Target, a STAS domain-containing protein from Maritimibacter: MIDHTYLRDFGVHHLRVRDPFSLDEFRALLSGGAPFDDVDIPPLKTIIIDLRGVDLSGLTDAEMRRHAMFKSTVDKSITNVNCAYLVDSVEAQAKVRLALVYSALSDVTSEAKTLVSERPDEVESWVSGLMPETPPGLLDQLEALKDGSARKQV

Starting design, a 79-residue minibinder: GPIAKAIGLLETLVERGATKEEKDELYAAIGKLPIKKDNAYKLLFQYVEDKLKIAGKSKKAIQDVINEMYELADEIVNS

Folding the sequences together gives this model.
């Protein structure tokens, strides 16, 4: 299950993934499906995929290869986005990095940047490096979004 | 295919360690992959580092493996 929040003050899309994990939902997004409404939500440029606490046991090597092959068929304007993967264990970090190896080796051309990290503060710093005029407070939003909703900015 | 072979050899290395012959085969297989982006090599080495951490290896043992991979592969950009 994927909950989408656009963090307008930071110019980033936040995708909160919850169990059960499914690459089918990601493939649906890449095919131009929901949850992105057509009202005033900007196109994907920078995205945080929040995988904290998600059981990734279903992300097998076969699923990783299938997903990489699928991505190679998708319009590059959709797949060429800066993406941070926020995880909460070294096991999850390793799985995501292996999935990204399969994507990199499947002839997907991309100039977009990628981060995999267990640390929300590292994700905040990475976003600030991509968009230097980003205001402070993204870390607070990531803490709120772990188990809840985005906090209103004062 | 060649991608699956390289990943399988990496998993063998992490799971039980590898003989010199298996390491040589791994690095030759990595060097033959059609990898044109430096980030794919970085992701592979980061993956190996993570798996060694999961296996409980010391920081020194992990660094020794990573240094050996760089020395043996010789396919890293800018050689």
């Amino acid at each position: 299950m994927i909950d989408h929040t656009y963090l307008r003050d930071f110019g980033v899309h936040h995708l909160r993934v919850r169990d059960p994990f499914s690459l089918d939902e990601f493939r649906a997004l890449l095919s131009g499906g929901a949850p992105f409404d057509d009202v005033d939500i900007p196109p994907l440029k920078t995205i945080i995929i929040d995988l904290r606490g998600v059981d990734l046991s279903g992300l097998t090597d076969a699923e990783m290869r299938r997903h990489a092959m699928f991505k190679s068929t998708v319009d590059k304007s959709i797949t060429n986005v800066n993406c941070a993967y926020l995880v909460d264990s070294v096991e999850a970090q390793a799985k995501v990095r292996l999935a990204l190896v399969y994507s990199a080796l499947s002839d997907v051309t991309s100039e977009a940047k990628t981060l995999v990290s267990e640390r929300p503060d590292e994700v905040e710093s990475w976003v600030s490096g991509l968009m230097p005029e980003t205001p402070p407070g993204l870390l607070d939003q990531l803490e709120a979004l772990k188990d809840g909703s985005a906090r209103k900015q004062v | 295919g060649p991608i699956a072979k390289a990943i399988g050899l990496l998993e063998t290395l992490v799971e039980r360690g590898a003989t010199k012959e298996e390491k040589d085969e791994l690095y030759a297989a990595i060097g033959k992959l059609p990898i044109k982006k430096d980030n794919a090599y970085k992701l592979l080495f980061q993956y190996v580092e993570d798996k060694l951490k999961i296996a409980g290896k010391s920081k020194k043992a992990i660094q020794d493996v990573i240094n050996e991979m760089y020395e043996l592969a010789d396919e890293i950009v800018n050689s």

The site was a helical surface of the target, with V90, A94, L98, L100, V101, Y102 and L105 offering nonpolar contact beside the polar E91, Q93 and R97. The binder covered it mainly with helix 3, supported by I3 and I7 of helix 1. All structures and effects on binding reported here were predicted by a model, not measured in a laboratory. Each mutant was compared with the template, the best design up to that point.

The first mutant changed I to T at binder position 35, a helix 3 residue that lay against target L105. This was predicted to stabilize the complex greatly and became the template. T35 made no lasting contact, but the binder repositioned: I3 and I7 gave up contacts, while on helix 4, L72 reached target L98 and Y102, and E75 formed a salt bridge with target R65. Removing a bulky hydrophobic group may have allowed this new seating.

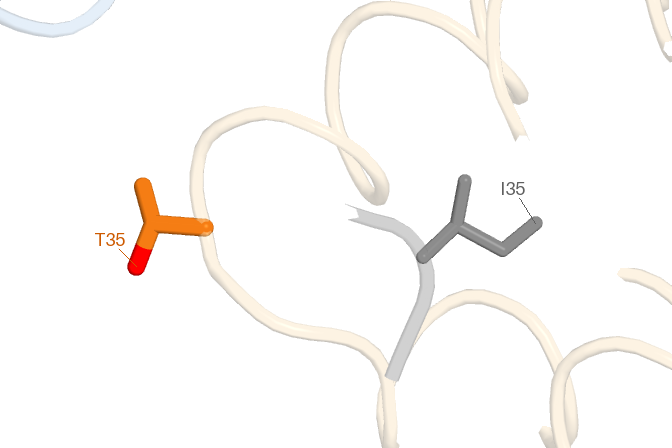
I to T at position 35, overlaid in the new pose, with the old side chain gray and the new one orange; target residues, blue in these close-ups, are too distant to appear. Here and below, any dashes link polar atoms that lie close in one sampled model; only those that persist from model to model count as bonds in the text.

L to Y at position 43 replaced a helix 3 residue touching target L100. The mutant ranked far lower. Y43 additionally reached target V101 and A104, but the binder moved and lost the L72 and E75 contacts, suggesting that this template accommodated the ring poorly.

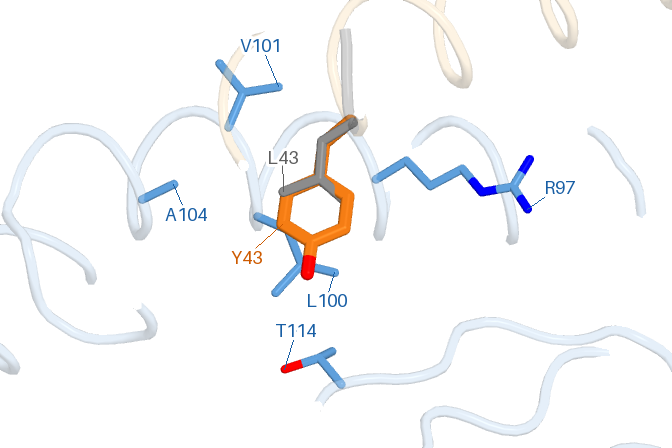
L to Y at position 43, with target L100, V101 and A104.

Next, V to I at position 14, L to Y at 43 and K to I at 53 were combined. V14 in helix 1 had no regular target contact, L43 touched L100, and K53 in helix 3 touched V90. The set was predicted to be very harmful. No reliable binding arrangement emerged, leaving the cause unresolved.

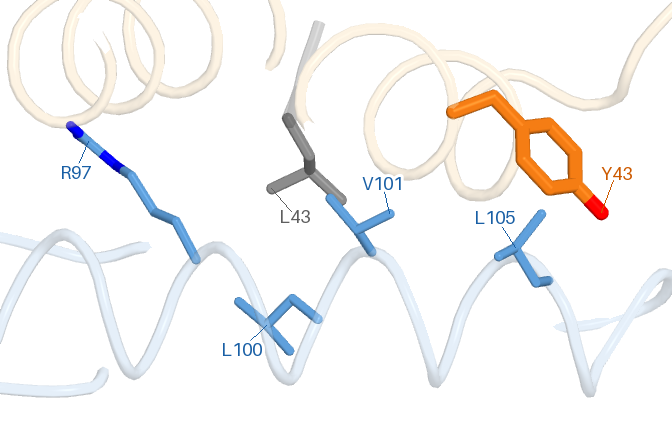
L to Y at position 43, overlaid on the template pose near target R97, L100 and V101.

A to L at position 18 enlarged a loop residue outside the interface. It was predicted to destabilize the complex severely. L18 also stayed off the target, yet helix 1 regained its starting contacts at the expense of L72 and E75. The contacts did not explain the shift.

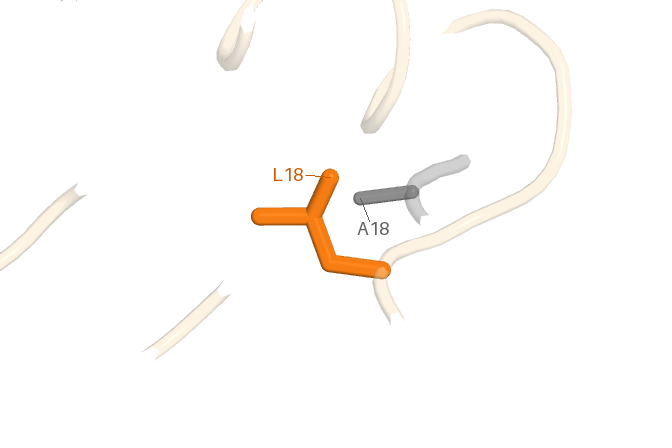
L to A's site at position 18 after the A to L replacement, overlaid in the mutant pose with no target residue nearby.

Another mutant carried L to Y at position 44, D to R at 50 and I to M at 76. L44 had grazed target V101, I76 had touched L105, and D50 had made a hydrogen bond to Q93 and a salt bridge to R97. It ranked much lower, with no dependable pose. Repulsion between the new arginine and target R97 was plausible but was not isolated.

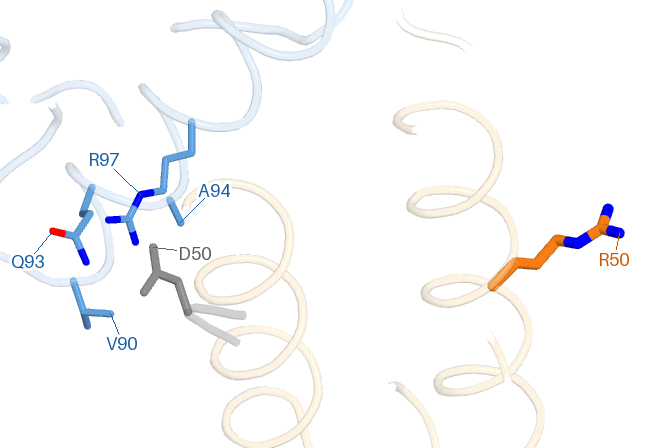
D to R at position 50, overlaid on the template pose near target Q93 and R97.

I to A at position 30 shortened a helix 2 residue that had no persistent target contact. The predicted harm was large. A30 remained outside the interface, but the binder shifted and the L72 and E75 contacts disappeared, possibly because its internal packing had changed.

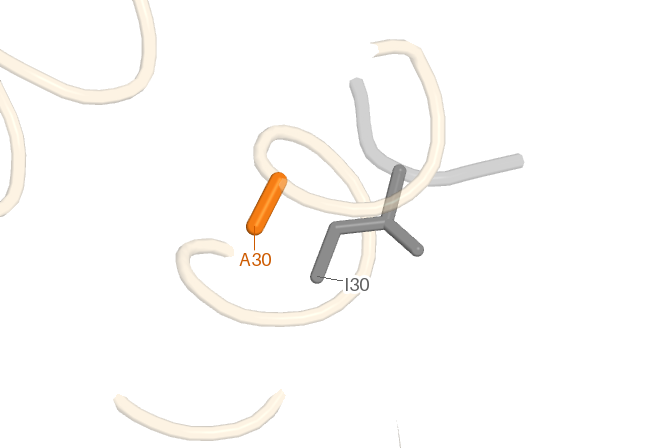
I to A at position 30, overlaid in the mutant pose with no target residue nearby.

K to I at position 53, where lysine rested on target V90, was then tested alone. This mutant ranked lower. I53 only brushed V90, and the binder again traded the L72 and E75 contacts for helix 1 contacts. The shorter, branched side chain may have reached V90 less easily in this template.

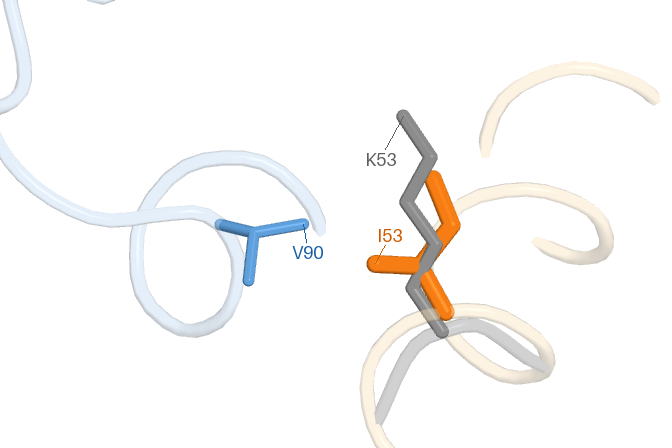
K to I at position 53, with target V90.

L to Y at position 43 was combined with Q to E at 46 and E to K at 75, whose original residues touched target L100, R97, and both R65 and L105, respectively. The combination was predicted to destabilize the complex strongly. Y43 gained a hydrogen bond to target T114 and E46 a salt bridge to R97, but K75 made no lasting contact and L72 lost its packing. Lysine probably suited R65 poorly, although Y43 alone had already ranked far lower.

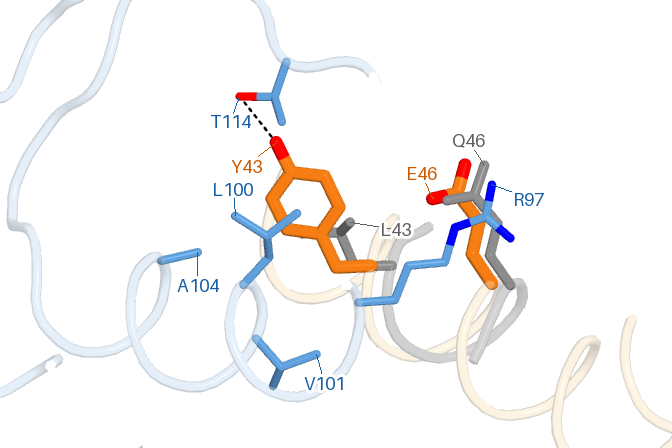
L to Y at position 43 and Q to E at 46, with target R97, L100 and T114.

D to R at position 38 reversed a charge in helix 3 that did not regularly contact the target. The replacement was predicted to be helpful and entered the template. R38 made no stable contact either, so the contacts did not account for the gain; a longer-range electrostatic effect was one possibility.

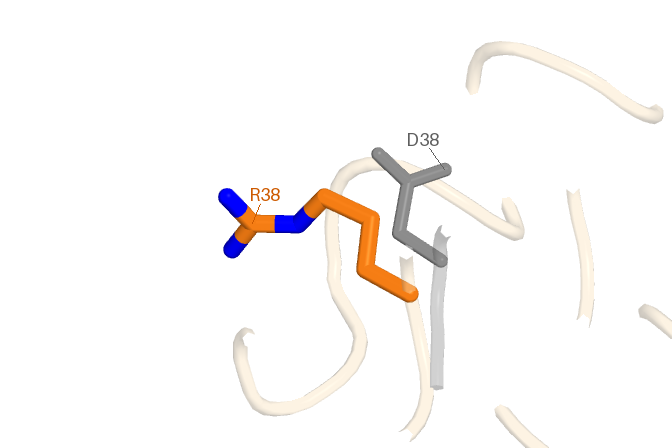
D to R at position 38, with no target residue nearby.

E to H at position 75 replaced the salt-bridge partner of target R65. The ranking fell sharply. H75 did not engage the target, and the binder shifted, separating L72 from L98 and I76 from L105. Contact with R65 appeared to help hold helix 4 in place.

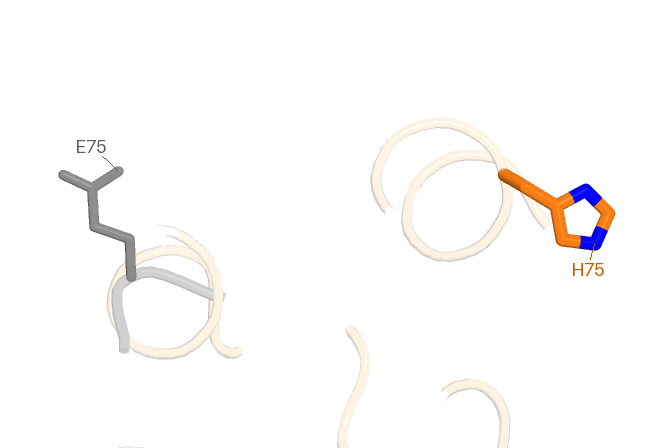
E to H at position 75, overlaid in the mutant pose with no target residue nearby.

E to I at position 75 put a hydrophobic group in place of the same R65-bound glutamate. It was predicted to be harmful, though less so than histidine. The pose held, but I75 merely grazed target L105, apparently too little to compensate for losing R65.

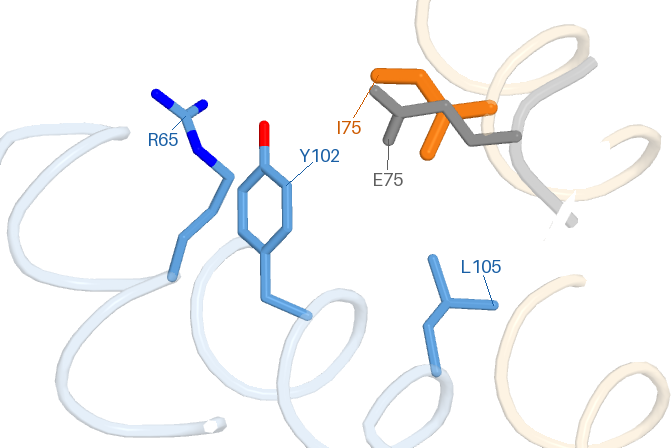
E to I at position 75, with target R65, Y102 and L105.

The next mutant combined L to M at position 43, Y to W at 47 and I to F at 76. L43 had touched target L100 and V101, Y47 had covered A94 and L98, and I76 had met L105. It ranked far below the template. M43 and W47 kept those contacts, and M43 added R97, but F76 left the target, as did L72 from L98 and E75 from R65. The added bulk may have unseated helix 4, though no single replacement could be blamed.

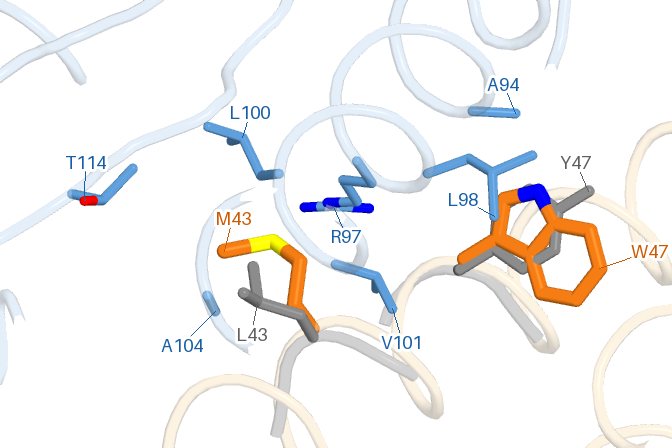
L to M at position 43 and Y to W at 47, with target A94, R97, L98, L100 and V101.

A to W at position 40 enlarged a helix 3 residue that lightly touched target V101, A104 and L105. Marked destabilization of the complex was predicted. W40 lay against A104 and L105, but the binder moved, breaking the L72 contact with L98 and the R65 salt bridge. The indole was probably too large for this gap.

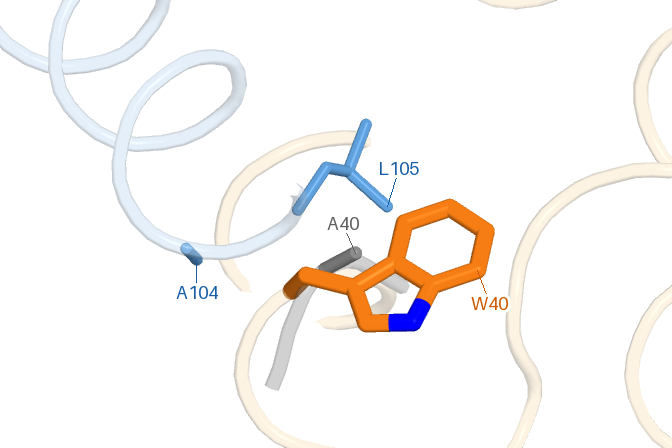
A to W at position 40, with target A104 and L105.

L to F at position 26 was combined with L to Y at 43 and K to I at 53. L26 in helix 2 lay outside the interface, L43 touched target L100 and V101, and K53 touched V90. This mutant ranked higher and became the template. Y43 and I53 kept those partners, and F26 stayed off the target. Since Y43 and I53 had each ranked lower alone, F26 or the previously acquired R38 may have changed their effect, but the contacts did not show how.

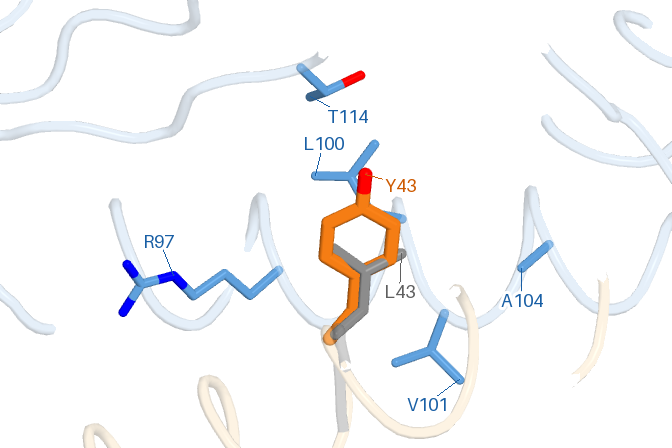
L to Y at position 43, with target R97, L100 and V101.

A to M at position 40, D to F at 50 and I to K at 54 followed. A40 had skimmed target V101 and A104, D50 had paired with Q93 and R97, and I54 had touched V90 and E91. Together they were predicted to destabilize the complex. M40 reached A104 and L105, and hydrogen bonds to the target formed at N39 and Y43. However, F50 could only pack where aspartate had made polar bonds, and K54 lost E91. These losses may have outweighed the gains.

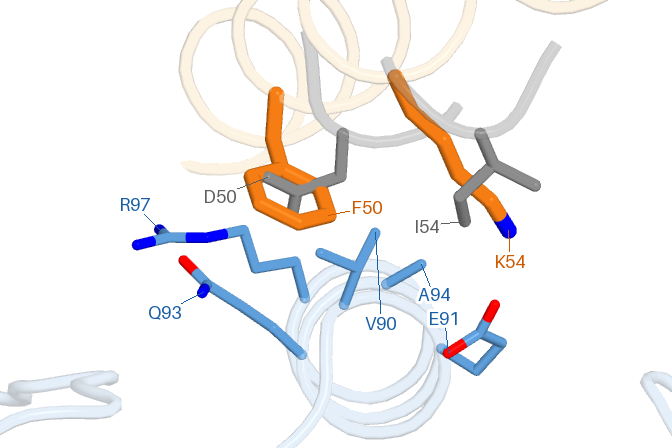
D to F at position 50 and I to K at 54, with target V90, E91, Q93 and R97.

E to Y at position 75 replaced the glutamate that bridged to target R65 and touched L105. It was predicted to be harmless but no better, and was not retained. Y75 lay against R65, Y102 and L105, while binder K36 lost its salt bridge to target D107. Unlike histidine or isoleucine, tyrosine still engaged R65, so broad aromatic packing probably substituted for the charge pair.

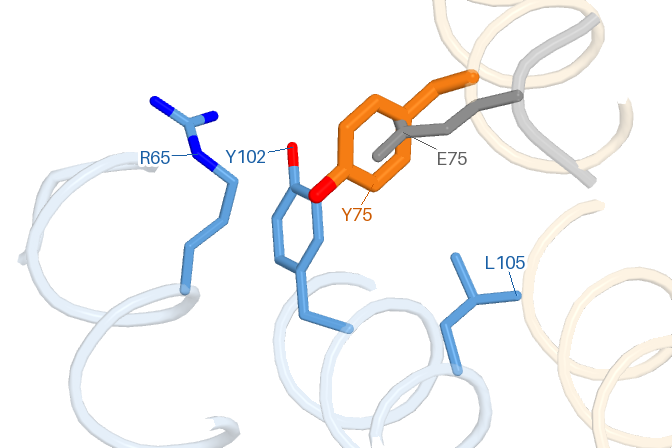
E to Y at position 75, with target R65, Y102 and L105.

I to L at position 53 altered the branching of the side chain resting on target V90. The ranking was essentially unchanged, and isoleucine was kept. L53 touched V90 only lightly, suggesting that close packing here mattered little in this template.

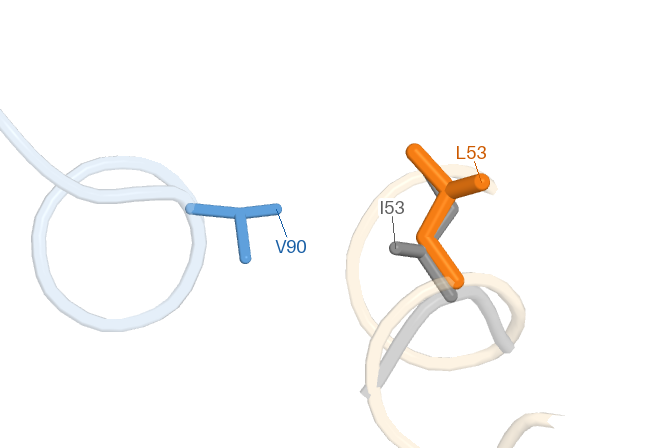
I to L at position 53, with target V90.

The best design carried L to F at position 26, I to T at 35, D to R at 38, L to Y at 43 and K to I at 53. It ranked far above the start, with a confidently predicted interface.

Final sequence: GPIAKAIGLLETLVERGATKEEKDEFYAAIGKLPTKKRNAYKYLFQYVEDKLIIAGKSKKAIQDVINEMYELADEIVNS

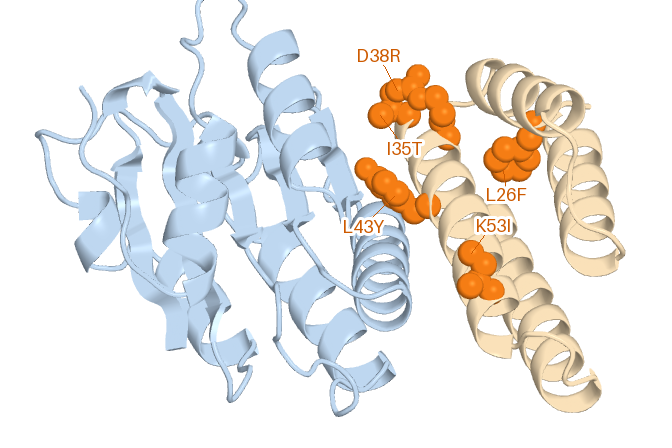
The final complex, with the target pale blue, the binder pale orange and side chains differing from the start as orange spheres.

Overall, the predictions favored a binder that engaged this target through both helix 3 and helix 4. Helix 3 supplied large nonpolar surfaces, with Y43 on target L100 and V101, Y47 on A94 and L98, and I53 and I54 on V90, although Y43 and I53 were favored only in combination with other replacements. Its polar contacts paired D50 with target Q93 and R97, and K36 with D107. Helix 4 placed aliphatic L72 on target L98 and I76 on L105, while position 75 needed to engage R65, through either glutamate's charge or tyrosine's ring.

The predictions disfavored tryptophan at position 40, histidine or isoleucine at 75, and both combinations that removed D50. Isoleucine at 35, leucine at 18 and alanine at 30 were also disfavored, the latter two without touching the target. Above all, extra local contacts did not pay when the binder shifted toward helix 1 and lost its hold on R65.